# Swapping residues on a minibinder for a DUF3870 protein

The target was a DUF3870 domain-containing protein from Bacillaceae, possibly just one domain of it. The site was a stretch of β-sheet with neighbouring loops and helices, and the binder was 65 residues long, with two helices joined by a loop.

Target sequence: MVSNNTILTTGFAQLPKGTTQYEKYQSLAVVLVINVETEVIEDVEFTFIADLTNYYLTSLVRGYDLKQGINPLIEILRSRVLIPSQGAVIQSIKSAWDRYKESKTLAYAL

Starting binder: SERERLRAELRRLDAQIDAANREMMGYGERNASDVSQETQLRFAEYFAHLKSLMRRFRRVEAELS

A model of the two together, with the target as the first chain:
């Protein structure tokens, strides 16, 4: 269940050539649900076909406090996600983070 | 046979997943610099459709195992 004080951001990245998903789908997408008061990632989903991969990634990302910046999360992903698509996972998350940051900047501009 | 029907359904779902992914990515690329909630929620609609097809695919695949 997501709270009333959330926004949704999205990100995507190209999968590395030579993976089975690249030949079929070419890309990876992520959706983040972020609480705007706490800046905690309340929920996350990825577009991997394999349920286990999506589940494991969710377990690493859900609950992350973005007030720390994105780099500690990237370090977790680098150390724990030892698959050929690691770069795409990281890039998709950074893409969604950039959109989140930009959306905050626009809110200040009125 | 039942297995032949299930394999045909997997092929149909696989093609639908490929098409849904292409539509989602096309929308995302055309709107890559737009951070508005309207655009993010529209992307999420494509995303949800793709995920629903993936879930159906996994259910049929499990029936073949």
């Amino acid at each position: 269940m997501v709270s009333n004080n959330t926004i949704l951001t999205t990100g995507f990245a190209q999968l590395p050539k030579g993976t089975t998903q690249y030949e079929k789908y070419q890309s990876l997408a992520v959706v983040l649900v972020i609480n705007v008061e706490t800046e905690v990632i309340e929920d996350v989903e990825f577009t991997f076909i394999a349920d286990l991969t999506n589940y494991y990634l969710t377990s690493l990302v859900r609950g992350y406090d973005l007030k720390q910046g994105i780099n500690p999360l990237i370090e977790i992903l680098r150390s724990r996600v030892l698959i050929p698509s690691q770069g795409a996972v990281i890039q998709s998350i950074k893409s969604a983070w950039d959109r989140y940051k930009e959306s905050k900047t626009l809110a200040y501009a009125l | 046979s039942e297995r032949e029907r299930l394999r045909a359904e997997l092929r149909r779902l696989d093609a639908q997943i490929d098409a849904a992914n292409r539509e989602m990515m096309g929308y995302g690329e055309r709107n890559a610099s737009d951070v508005s909630q309207e655009t993010q929620l529209r992307f999420a609609e494509y995303f949800a459709h793709l995920k629903s097809l993936m879930r159906r695919f996994r259910r049929v695949e499990a029936e073949l195992s």

All structures and outcomes here were computed, and none was checked by experiment. Each candidate was built on and compared with the template, meaning the best design up to that point.

## E29K and V35I

Binding under E29K and V35I was predicted to be preserved, so the template stayed. Lys29, in helix 1, lay against the target's Phe12 as Glu29 had, suggesting that charge mattered little there. In the loop, Ile35 kept valine's contacts with target Arg99, Glu102 and Ser103.

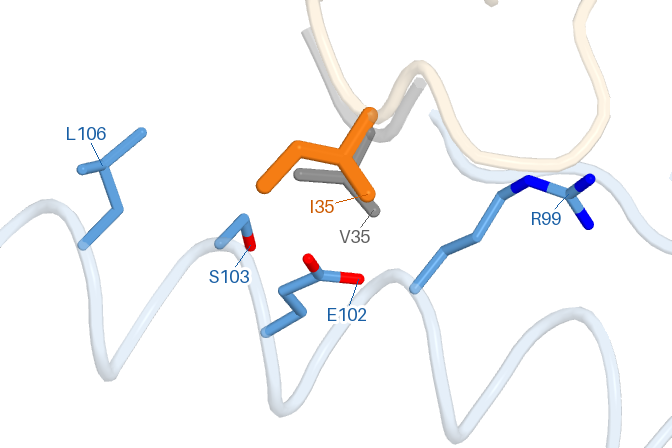
V35I beside target Arg99, Glu102, Ser103 and Leu106, with the old side chain gray, the new one orange and target residues blue. Throughout, dashed lines are the polar contacts of just the one model drawn; some don't hold up in repeat predictions, and the text doesn't count them.

## E29I and L41S

Here's what E29I and L41S did: they sharply lowered predicted affinity. Glu29 had rested on target Phe12, while Leu41 in helix 2 only grazed target Leu8. The candidate could not be placed reliably. Both swaps bring in poorer helix formers, a possible cause, but neither was tested alone.

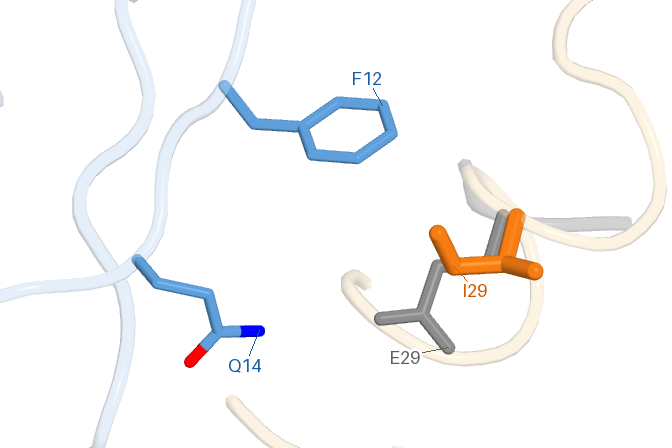
E29I laid onto the template's pose, near target Phe12 and Gln14.

## Q37I

With Q37I tried, modelled binding dropped steeply, leaving no trustworthy pose. Gln37, early in helix 2, had leaned on target Ile7 and hydrogen-bonded to the backbone of Leu8. Isoleucine's side chain cannot make that bond, which probably helped anchor this end of the helix.

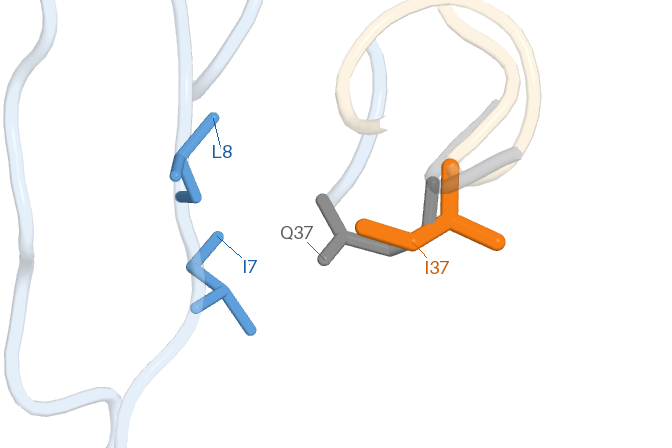
Q37I next to target Ile7 and Leu8.

## D14P

With D14P, binding was likely to be comparable, and the template was unchanged. Asp14 in helix 1 had formed a salt bridge with target Lys24 and a hydrogen bond to Tyr25; proline merely brushed Tyr22. Binder Asn21 also lost its bond to the Tyr25 backbone, while Lys51 gained contact with target Glu45. Apparently Asp14's polar contacts were dispensable.

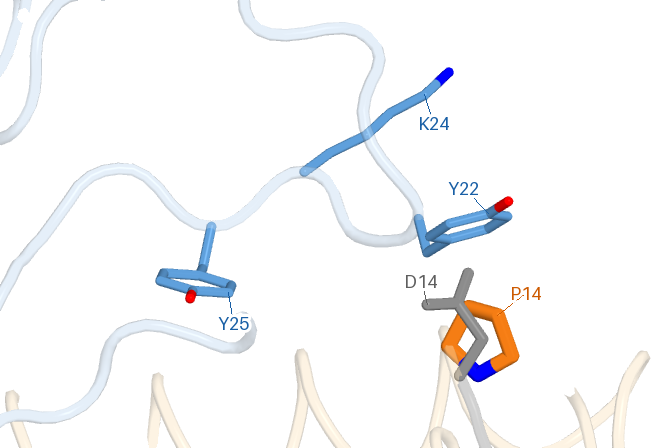
D14P with target Tyr22, Lys24 and Tyr25.

## E29Y and V35L

Predicted binding under E29Y and V35L was badly impaired. No dependable pose showed what became of the contacts with target Phe12, or with Arg99, Glu102 and Ser103. Position 35 may prefer β-branched valine or isoleucine, but the bulky tyrosine could equally have been responsible.

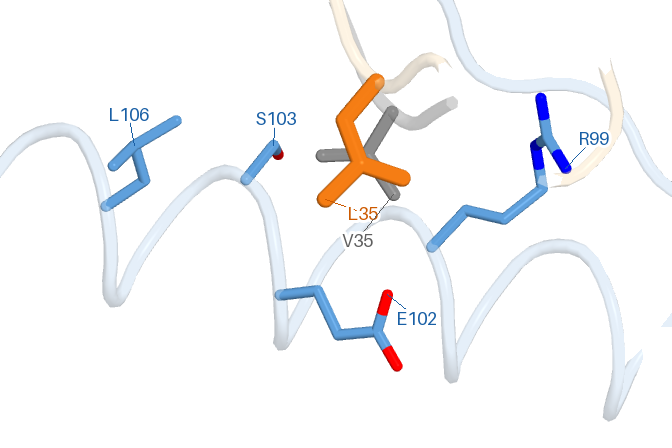
V35L beside target Arg99, Glu102, Ser103 and Leu106.

## E29Q and Q40K

E29Q with Q40K greatly lowered computed affinity, and the binder's placement became uncertain. Glu29 had touched target Phe12. Gln40, in helix 2, had sat against target Leu8 and hydrogen-bonded to Thr10's backbone and side chain. Unlike an amide, lysine's side chain cannot accept hydrogen bonds, and its charge might repel target Arg99. That made Q40K the likelier culprit, though it was not isolated.

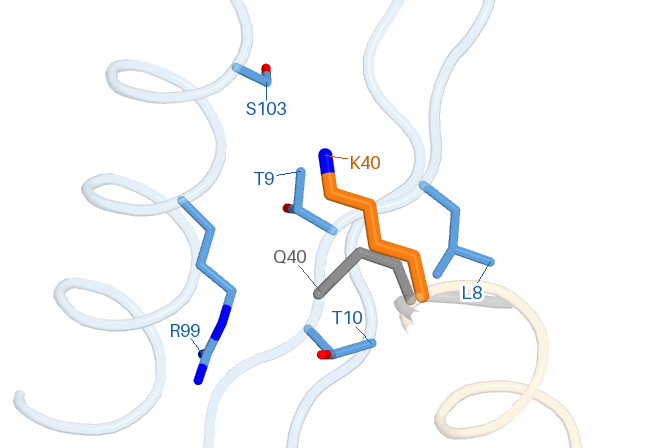
Q40K laid onto the template's pose, among target Leu8, Thr9, Thr10, Arg99 and Ser103.

## D18K

When D18K was tried, modelled binding rose, and this candidate became the template. Asp18 in helix 1 had hardly reached target Lys24 and Tyr25, whereas lysine lay against both. Its longer hydrocarbon stem probably supplied useful packing despite the like charge on Lys24, and lysine also suits a helix better than aspartate.

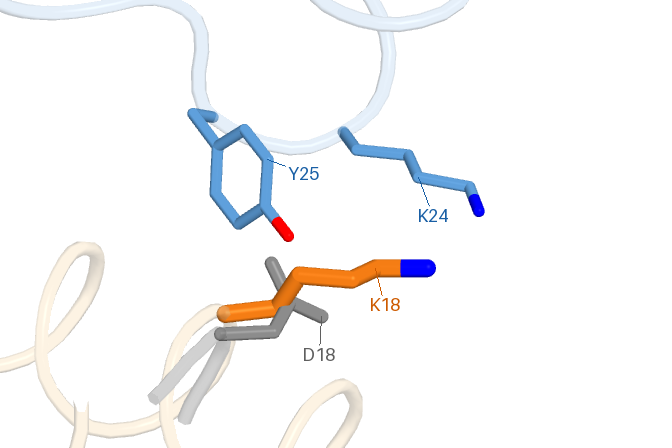
D18K alongside target Lys24 and Tyr25.

## K51S

With K51S, binding was expected to be much poorer. Lys51 in helix 2 had hydrogen-bonded to the backbone of target Phe46 and rested on Thr47. Serine did neither and only skimmed Glu45, presumably being too short to reach across.

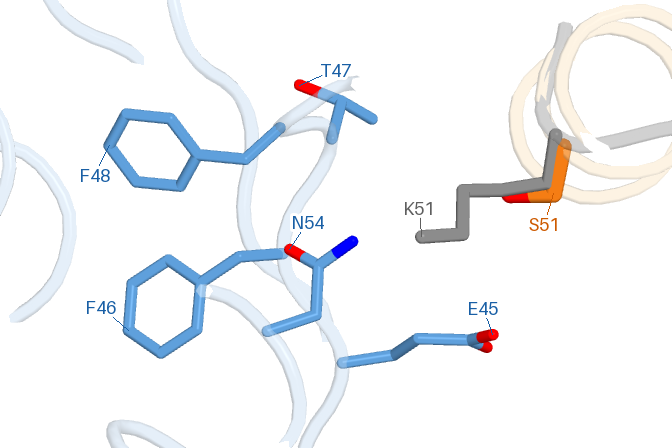
K51S facing target Glu45, Phe46, Thr47, Phe48 and Asn54.

## G28M and L50I

Binding under G28M and L50I was predicted to be severely impaired. In helix 1, Met28 pressed against target Phe12, which glycine had scarcely touched, but binder Phe43 lost that ring. In helix 2, Ile50 gave up leucine's contact with target Thr47, while Gln40 picked up Thr9. Methionine may have crowded out Phe43, or isoleucine may have fitted poorly; the pair could not separate these.

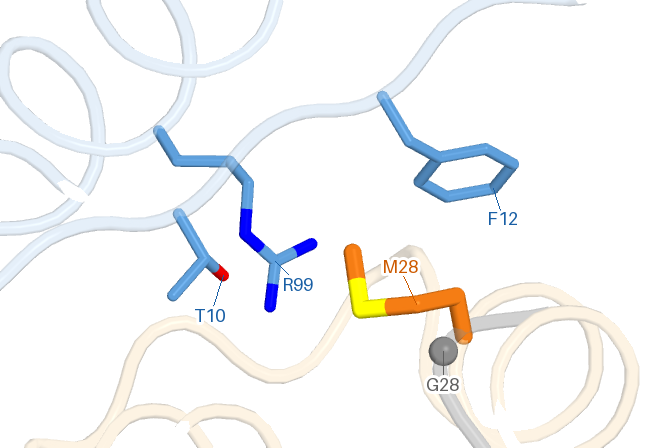
G28M near target Thr10, Phe12 and Arg99.

## Q37W and Q40Y

Q37W and Q40Y cut predicted affinity heavily and left no credible pose. The two glutamines had hydrogen-bonded to the backbone of target Leu8 and Thr10. Large rings probably could not reproduce that close polar fit along the strand.

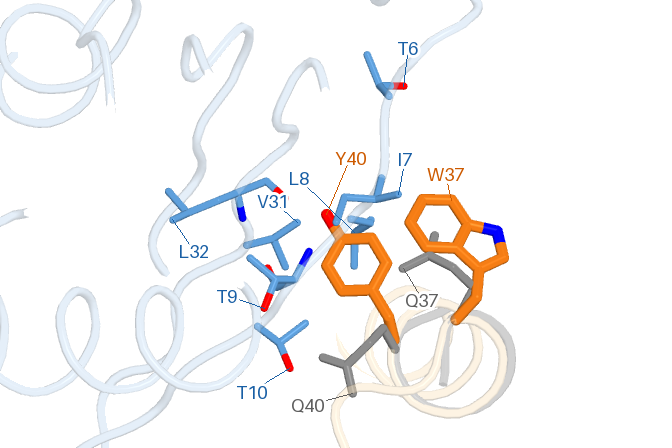
Q37W and Q40Y laid onto the template's pose, with target Thr6 through Thr10, Val31 and Leu32.

## S33D and K51I

With S33D and K51I tried, modelled binding dropped. Loop position 33 stayed in marginal contact with target Glu102, now with a like charge. Ile51 kept the packing on target Thr47 but lost the Phe46 backbone bond. Elsewhere, binder Arg55 gained a salt bridge to target Glu45, and Lys18 left Tyr25. The drop was milder than with Ser51, hinting that both packing and hydrogen bonding counted, although S33D clouded the comparison.

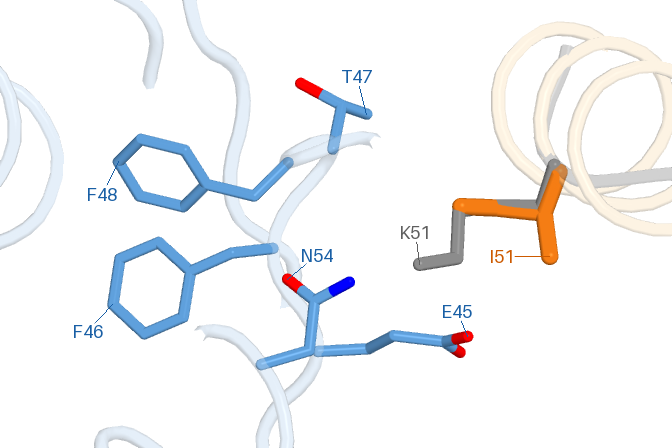
K51I facing target Glu45, Phe46, Thr47, Phe48 and Asn54.

## Q40N

With Q40N, binding was likely to be about the same, and the swap was not carried forward here. The shorter amide still lay on target Leu8, but traded its Thr10 hydrogen bonds for bonds to the Leu8 backbone and Arg99, seemingly an even exchange.

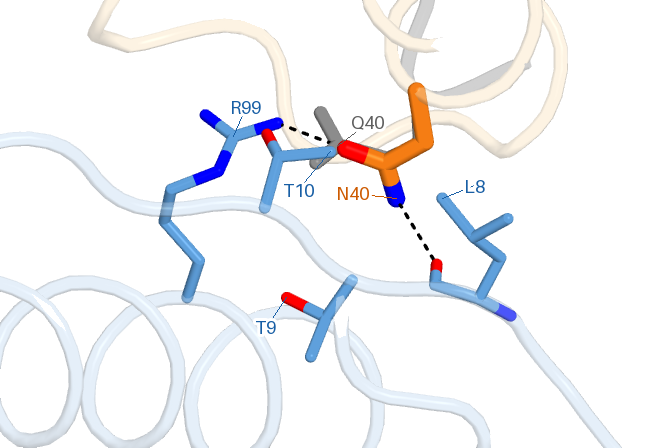
Q40N among target Leu8, Thr9, Thr10 and Arg99.

## K18P and D34E

Predicted binding under K18P and D34E was strongly impaired. Pro18 kept contact with target Lys24 but lost Tyr25, and loop position 34 made no lasting target contact with either acid. Proline may have distorted helix 1 nearer the middle of the interface than it did at position 14, though D34E could have contributed.

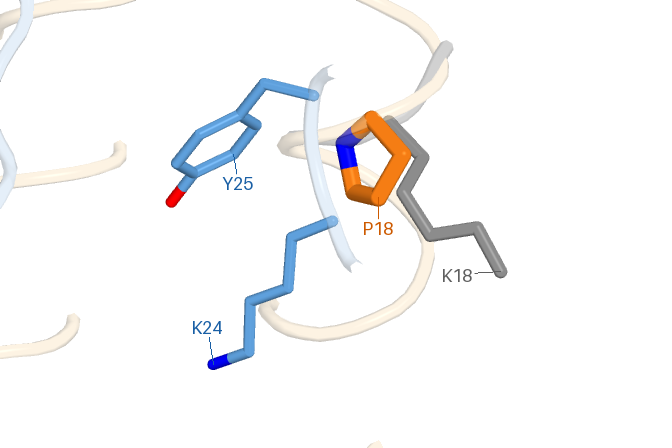
K18P alongside target Lys24 and Tyr25.

## N21S and F57W

N21S and F57W raised predicted affinity, giving a new template. In the previous one, Asn21 in helix 1 had bonded only to target Ser27; serine kept that bond and added one to the Tyr25 backbone. Late in helix 2, Trp57 settled onto target Ile49, which phenylalanine had only grazed. Binder Lys18 lost its Tyr25 contact. Either the compact hydroxyl or the broader ring could explain the gain.

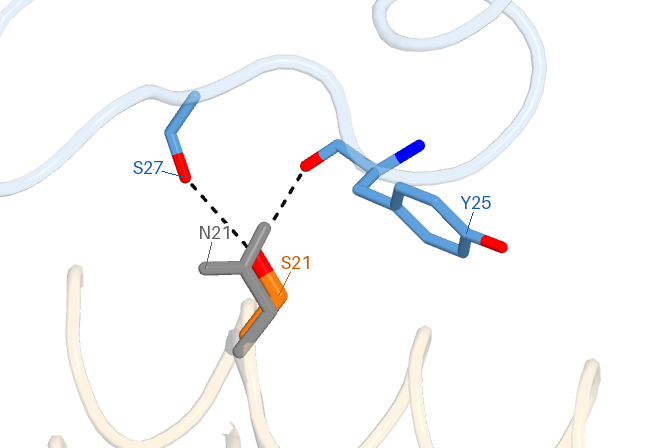
N21S next to target Tyr25 and Ser27.

## Q40N and F47V

When Q40N and F47V were tried together, modelled binding rose, and both entered the template. Asn40 now lay along target Leu8, Thr9 and Thr10, hydrogen-bonding to the Leu8 and Thr10 backbones and the Thr10 and Arg99 side chains. In helix 2, Phe47 had spread over target Ala29 to Val31 and Glu45 to Thr47; valine touched only Val31 and Thr47.

Elsewhere, binder Lys18 bonded to the backbone of target Glu23, Asp34's backbone bonded to Arg99, and Met54 reached Phe48. Losing the ring perhaps let the binder seat more closely. Q40N alone had been neutral, but on an earlier template, so the credit stayed with the pair.

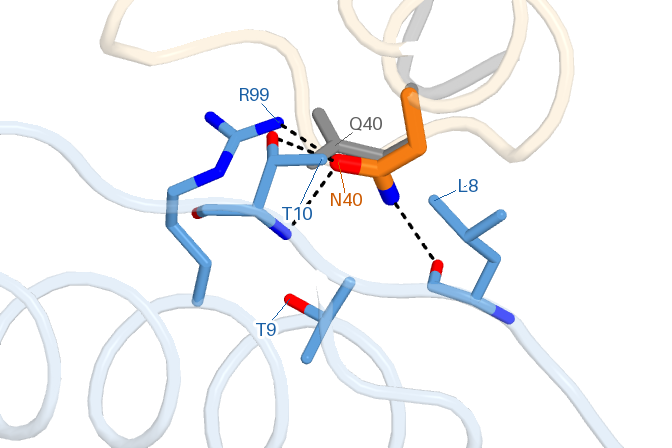
Q40N with target Leu8, Thr9, Thr10 and Arg99.

## I17K and Q37M

With I17K and Q37M, binding was expected to be far poorer. Lys17 in helix 1 kept isoleucine's packing on target Tyr25 and added a hydrogen bond to it, but put a positive charge near Lys24. Binder Asp14 lost its Lys24 salt bridge, and Lys18 its Glu23 bond. Met37 touched target Ile7 and Leu8 without glutamine's backbone bond. Repulsion and that missing anchor were both plausible causes.

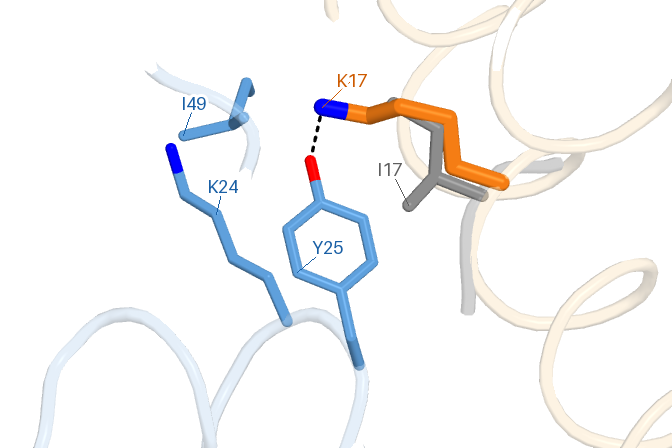
I17K near target Lys24, Tyr25 and Ile49.

## What this target wants from a binder

The best design carried D18K, N21S, Q40N, F47V and F57W. It had a confidently modelled interface and was predicted to bind far better than the start.

Final binder: SERERLRAELRRLDAQIKAASREMMGYGERNASDVSQETNLRFAEYVAHLKSLMRRWRRVEAELS

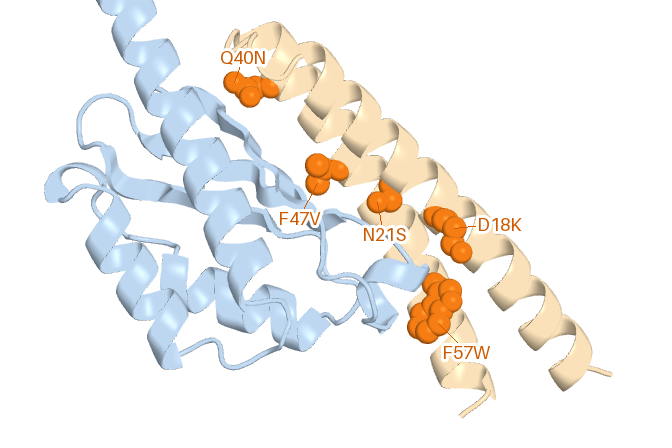
The final complex, with the target pale blue, the binder pale orange and the changed side chains as orange spheres.

The predictions favored side chains that hydrogen-bond to the target's backbone: Gln37 to Leu8, an amide at 40 along Leu8 to Thr10, and Lys51 to Phe46. Every candidate that gave up one of these side-chain types fared worse. Near target Lys24 and Tyr25, they favored a long lysine at 18 and, as part of a pair, a small hydroxyl at 21.

Nonpolar packing filled in between. Binder Met24, Met25 and Phe43 covered the patch around target Phe12 and Ala29, Val35 met the helix bearing Arg99, and Leu50 and Met54 lay on Thr47. Within paired swaps, the predictions favored a small hydrophobe at 47 and a broad aromatic at 57, over target Ile49.

The clearest things to avoid were isoleucine at 37 and serine at 51. Lysine or an aromatic at 40, lysine at 17, proline at 18 and bulk at 28 were also suspect, though each was seen only alongside another swap.